The binder covers a mostly helical patch on a calponin-homology (CH) domain-containing protein from Hexacorallia. Proline, phenylalanine and methionine side chains form a hydrophobic ridge there, with acidic residues and a short valine-threonine stretch nearby.

Target sequence: MAFRPFHPSAADSKGKMASKWDKETARDICAWIQRATGESVPSDDPTSFAETLNDGQTLCKLANQIKPGAIKKINKMKMPFHKMENIGWFSDFLREYGVQAEYIFVTVDLYEKQNVPQVLIALKWLKIESEKKGVKL

Starting binder, a 65-residue minibinder: DEEEEEIRSVLRRVRRALASGRPFSRGERDIYYYYYYKILRKRRNGDITEIEEIVLRLLEILLAQ

Modelled complex:
């Protein structure tokens, strides 16, 4: 596995000059989620974005708006396992729906905020794929 | 208490998955990796319980397939 310690020199430069978070994409995706599900997701920073999506419920609702019946059950319970089940069902949906593997996130990317930008990438490509299939939200 | 309920739930699910022999999805694998690394960290710190040791061994078998 790749070495994961933070490399400060590159990140320091980007952090000083601009946000590491793609706010334009995030605003588009959060607006899309709100249109599809009625639920508001903050777009200005990755932490608030991830915390709002943390239990996987909004993501599962989004999947079901894109393809009715795609996710049979959405856990409402607060135990970590149940939240991660929701997230895992959503990531399985991404694969089944045709999002390429390099764009998909793993559960800890969201649940432990290990790579929240990857979650945003996955949602961007889900939107693209849904539009290719003629889905209008 | 919450933590105990959580690990018992994981044990039950891992046992069921092993017994079924059914391939598990990537989403299911993500959950098992989460617990695997969480328990491994506890073992490295000398902080592992007996039930967590059992769960860890079963997860090693499950994730090897």

All structures and binding outcomes here are computed predictions, not laboratory measurements.

At the start, binder helix 1 rests E6 on target P80 and both V10 and R13 on target F81, with R13 also forming a salt bridge to target E85. Binder S25 and the backbone of G27 hydrogen-bond to target D92. Along binder helix 2, D30 hydrogen-bonds to target T107, while I31, Y34 and Y35 gather around target M84. Each trial mutates the best design so far, called the parent, and is compared with it.

## Trial 1: V10A/D30I

In the V10A/D30I variant, the binder's predicted hold on the target is far weaker. In the parent, V10 lies against target F81, and D30 hydrogen-bonds to both the backbone and side chain of target T107. Alanine offers less hydrophobic surface, and an isoleucine side chain cannot make those bonds. Either loss could matter, but the variant cannot be placed reliably on the target, so its contacts are unknown. The starting design remains the parent.

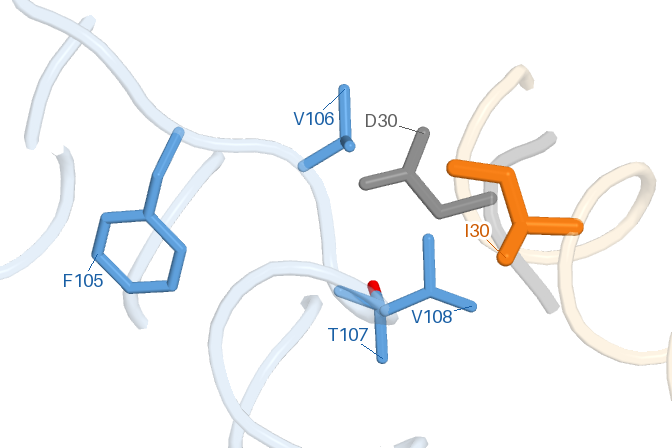
Binder D30I, with the old side chain in gray, the new one in orange, and target F105, V106, T107 and V108 in blue. These views use one predicted model apiece and draw its polar contacts as dashes; the text follows the consensus of the predictions, so the two can differ.

## Trial 2: E6N

If we introduce E6N, we see tighter predicted binding. The glutamate in helix 1 leans on target P80. Asparagine keeps that contact, adds target M79 and hydrogen-bonds to the backbone of target F81. Elsewhere, binder S9 meets F81 as Y35 leaves it, and binder Y34 gains a hydrogen bond to target E112. A neutral amide probably suits this largely nonpolar spot better than a charge does. E6N is carried forward.

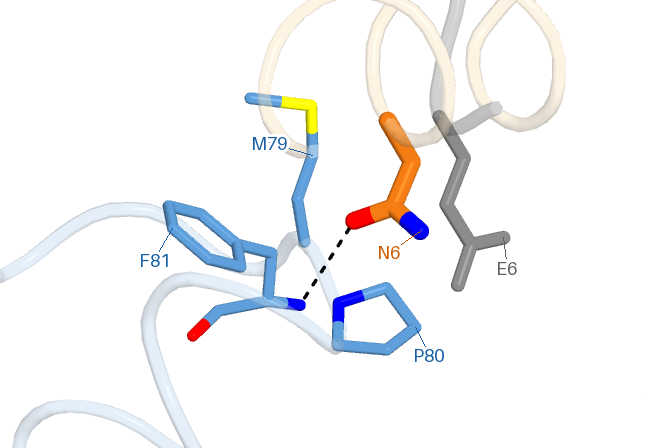
Binder E6N beside target M79, P80 and F81.

## Trial 3: E5A

For E5A, binding is expected to fall. In this parent, E5 of helix 1 lies against target M79, which alanine hardly reaches. The carbon stem of glutamate may supply useful packing despite its charged tip. The mutation is dropped.

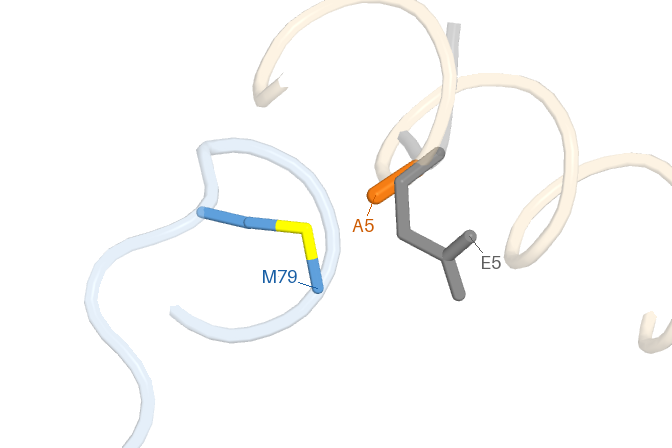
Binder E5A beside target M79.

## Trial 4: R26V

In the presence of R26V, modelled binding appears essentially unaffected. R26, at the start of binder helix 2, touches target R95 and brings two positive charges close together. Valine keeps the contact without the charge, so the lack of a gain suggests that the repulsion costs little. The parent keeps R26.

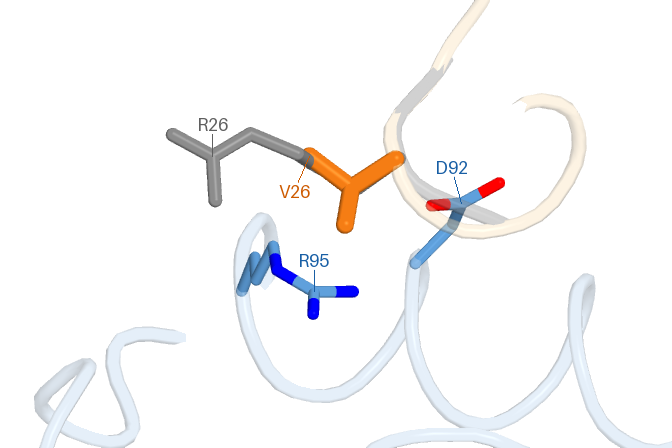
Binder R26V with target D92 and R95.

## Trial 5: S25A

With S25A in place, predicted binding falls sharply. This serine, in the loop before binder helix 2, hydrogen-bonds to target D92, whereas alanine lacks the hydroxyl and only grazes it. Helix 1 loosens too: binder E5 leaves target M79, and N6 and S9 lose their respective bond and contact with target F81, although binder Y35 regains that ring. The hydroxyl may therefore help position the whole binder. S25 stays.

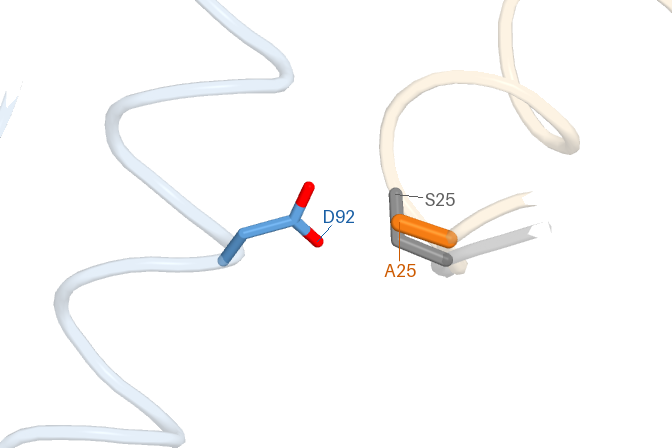
Binder S25A next to target D92.

## Trial 6: S9L/E50P

S9L/E50P seems to enhance predicted affinity. In helix 1, serine touches only target F81, while leucine spans F81 and H82. Binder E5 meanwhile slips away from target M79. Position 50, in binder helix 3, has no lasting target contact as either residue. The larger hydrophobic surface of leucine is the likelier explanation, but neither mutation is tested alone. Both join E6N in the new parent.

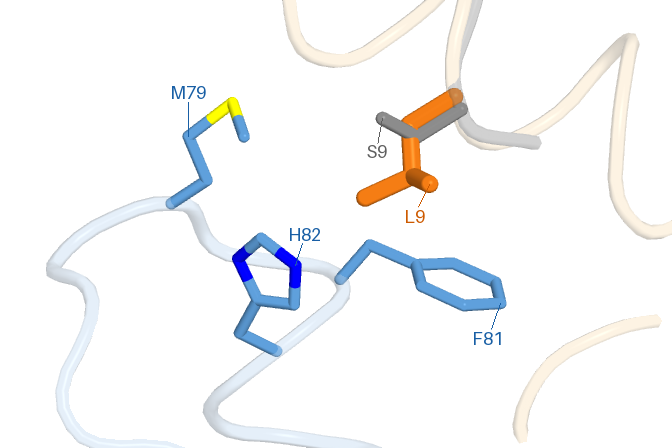
Binder S9L with target M79, F81 and H82.

## Trial 7: Y35W/A64S

In the Y35W/A64S variant, the computed hold on the target is weaker. Y35 in helix 2 sits against target M84. Tryptophan also reaches target P80 and F81, and binder Y32 comes onto F81 as well. Position 64 in helix 3 stays clear of the target before and after. This trial cannot separate the two mutations, and neither is kept.

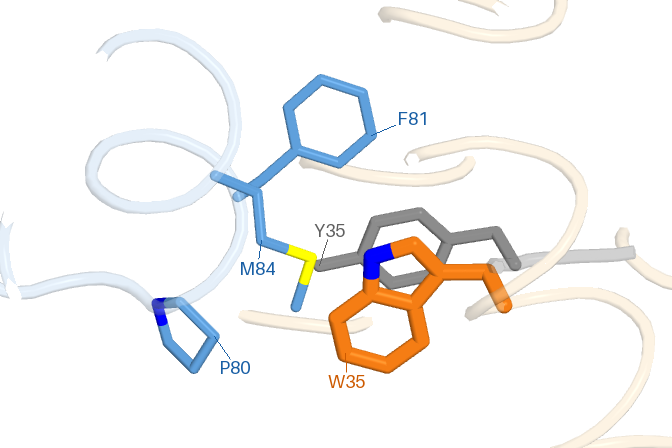
Binder Y35W with target P80, F81 and M84.

## Trial 8: Y35W

If we introduce Y35W alone, the prediction is looser binding. Tryptophan again extends the contact from target M84 to P80 and F81, and binder Y32 again meets F81. Y35W is thus enough to cause a loss without A64S. The added contacts do not explain the decline, though the bulkier ring may fit awkwardly. The parent keeps Y35.

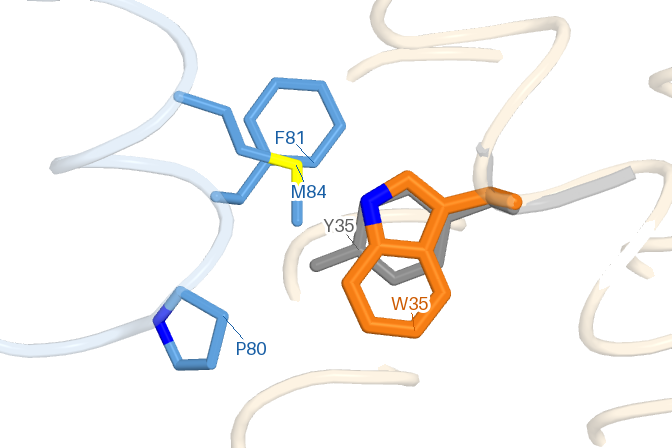
Binder Y35W near target P80, F81 and M84.

## Trial 9: D30E

For D30E, binding is expected to hold. The longer acid in helix 2 packs less against target T107, but still hydrogen-bonds to its backbone and side chain and still touches target V106. Keeping those bonds plausibly makes the extra length tolerable. New contacts from binder E2 to target M79, and from Y32 and Y35 to target F81, bring no net gain. D30 stays.

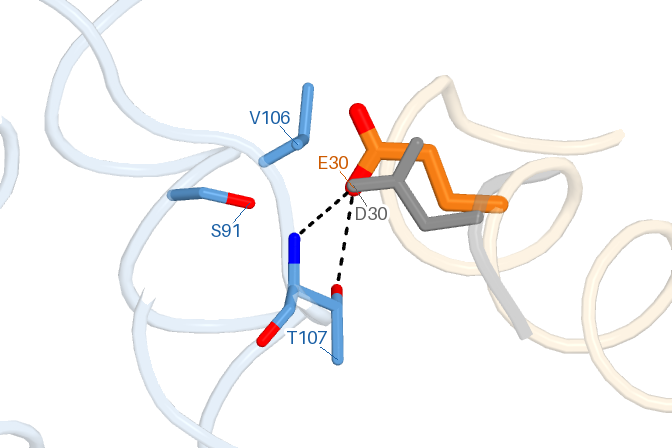
Binder D30E with target S91, V106 and T107.

## Trial 10: E2Q

In the presence of E2Q, predicted binding appears much the same. Near the tip of helix 1, E2 only brushes target K78 and M79. Glutamine settles against M79, as does binder E5, but extra contact at this rim seems to add little to this parent. The mutation is not kept.

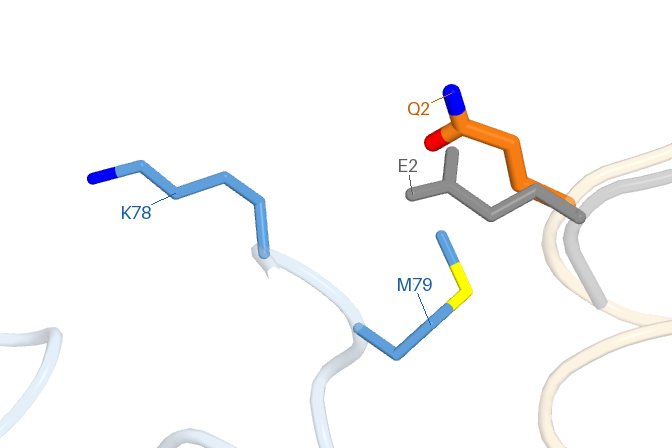
Binder E2Q beside target K78 and M79.

## Trial 11: D30E/Y32F

With D30E/Y32F in place, computed binding stays about level. Glutamate again preserves the hydrogen bonds to target T107, and here also touches target F3. Binder E2 picks up target M79, and binder Y35 picks up target F81. Position 32 in helix 2 has no persistent target contact with either ring, which may be why its hydroxyl seems dispensable. The parent is unchanged.

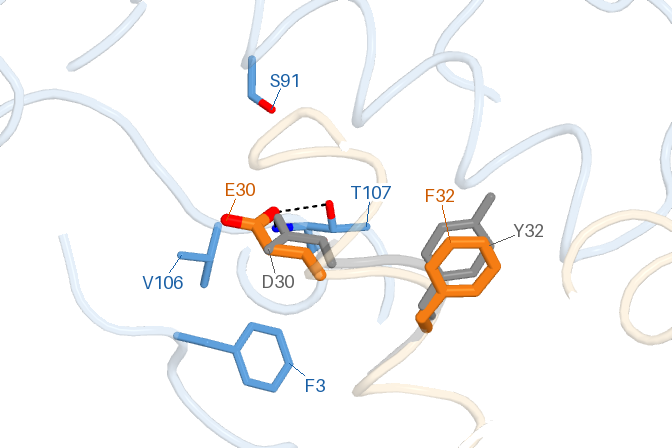
Binder D30E/Y32F with target F3, S91, V106 and T107.

## Trial 12: N6Q

N6Q seems to leave predicted affinity intact. Glutamine still rests on target P80 but lacks asparagine's hydrogen bond to the target F81 backbone. Binder Y35 now touches F81 and bonds to its backbone, perhaps compensating, while binder Y34 loses target V108. Either amide appears acceptable here, and N6 stays.

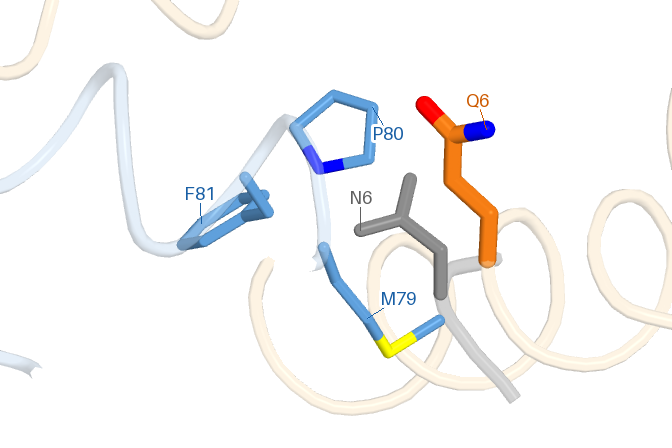
Binder N6Q beside target M79, P80 and F81.

## Trial 13: N6F

In the N6F variant, the binder's modelled hold is much weaker. Phenylalanine lies across target M79, P80 and F81 but gives up the backbone hydrogen bond. Binder Y35 gains target F81, and binder D30 loses target V106. Since glutamine also gives up that bond without penalty, the likelier problem is a bulky, nonpolar ring that alters how the binder sits. N6F is dropped.

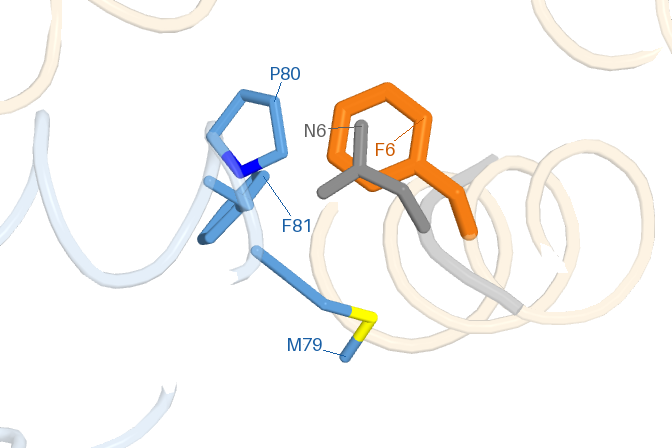
Binder N6F beside target M79, P80 and F81.

## Trial 14: R26V

If we introduce R26V into the parent that now carries S9L/E50P, we see steady predicted binding. As before, valine keeps the contact with target R95 and removes the neighboring like charge, to no clear benefit. R26 is retained.

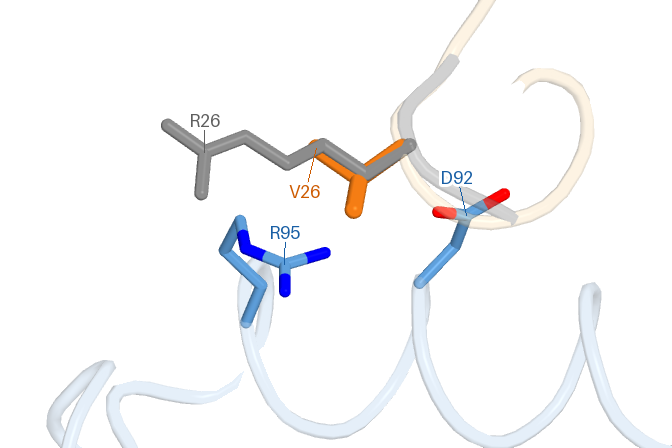
Binder R26V near target D92 and R95.

## Trial 15: L9H

For L9H, the expectation is that binding holds. Histidine covers target F81 and H82 as leucine does, and adds target M79. However, binder N6 loses its bond to the F81 backbone, and binder V10 comes off F81. These changes may offset one another, and position 9 evidently need not be aliphatic. The parent keeps L9.

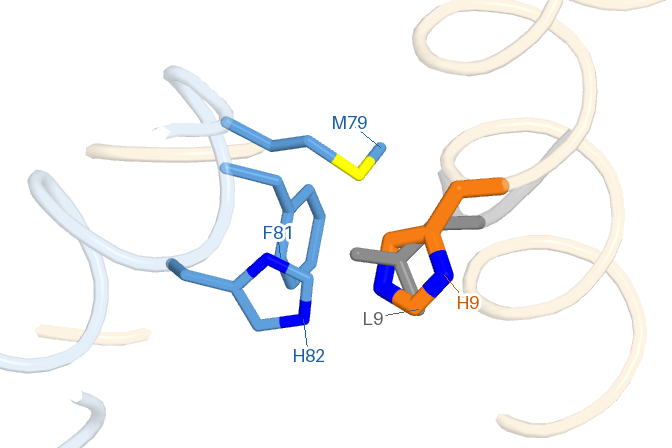
Binder L9H with target M79, F81 and H82.

## Trial 16: E5A/Y32F

In the presence of E5A/Y32F, computed binding appears unaffected. Binder position 5 only skims target M79 as either residue, and position 32 remains off the interface. In trial 3, E5A removes a real contact with M79. This parent has already lost that contact, which probably explains the different outcome. Neither mutation is kept.

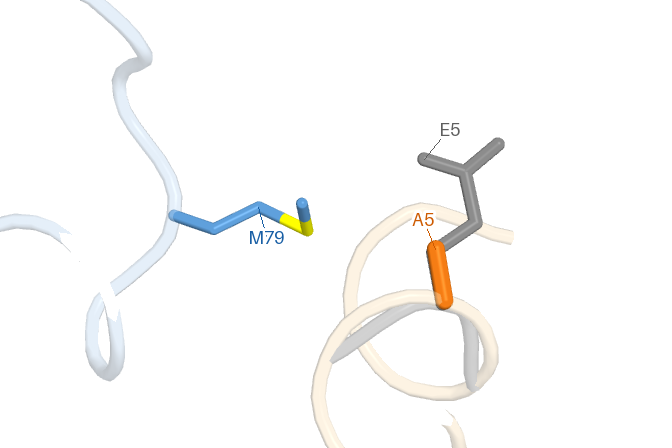
Binder E5A near target M79.

## Trial 17: E5N/G27N

With E5N/G27N in place, predicted binding falls steeply. Binder position 5 remains marginal to target M79. In helix 2, G27 bonds to target D92 through its backbone, while asparagine still bonds to D92 and presses against it and target G88. Binder D30 loses target V106 and its hydrogen bonds to target T107. New contacts from binder E2 and L9 to target M79, and from Y32 to target F81, do not make up for this. A side chain at position 27 probably wedges helix 2 away, although G27N is not tested alone. Both mutations are dropped.

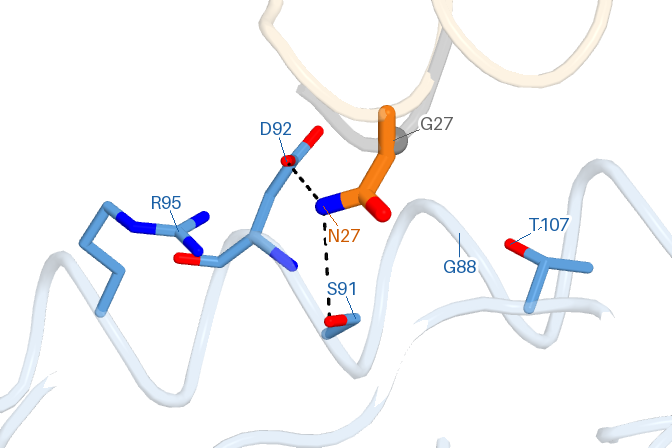
Binder G27N with target G88, S91, D92, R95 and T107.

## The best design

The best design is E6N/S9L/E50P, from trial 6. It is predicted to bind far better than the start, and its interface is modelled with confidence.

Final sequence: DEEEENIRLVLRRVRRALASGRPFSRGERDIYYYYYYKILRKRRNGDITPIEEIVLRLLEILLAQ

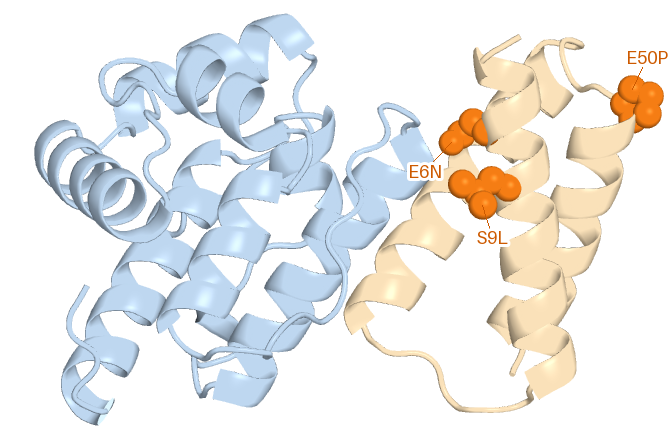
The whole final complex, with the target in pale blue, the binder in pale orange and the side chains of E6N/S9L/E50P as orange spheres.

## What this target wants from a binder

Around target P80, F81 and H82, the predictions favor a neutral amide at binder position 6 and a side chain at position 9 that spans F81 and H82, such as leucine or histidine. Binder V10, R13, I31 and Y34 complete the cover of target F81 and M84, with R13 pairing with target E85 and Y34 bonding to target E112, though none of these is mutated alone. Against M84, tyrosine is preferred to tryptophan at binder position 35.

On the polar side, the predictions favor serine at binder position 25 and probably glycine at 27 for target D92, along with an acid of either length at 30 for target T107. Binder positions 2, 26 and 32 tolerate the mutations tried, and position 5 seems to matter only while it rests on target M79.

The changes to avoid are a large aromatic ring at position 6, a bigger one at 35, loss of the hydroxyl at 25, and anything that strips the hydrogen bonds from target T107. More contact alone does not raise predicted affinity on this surface.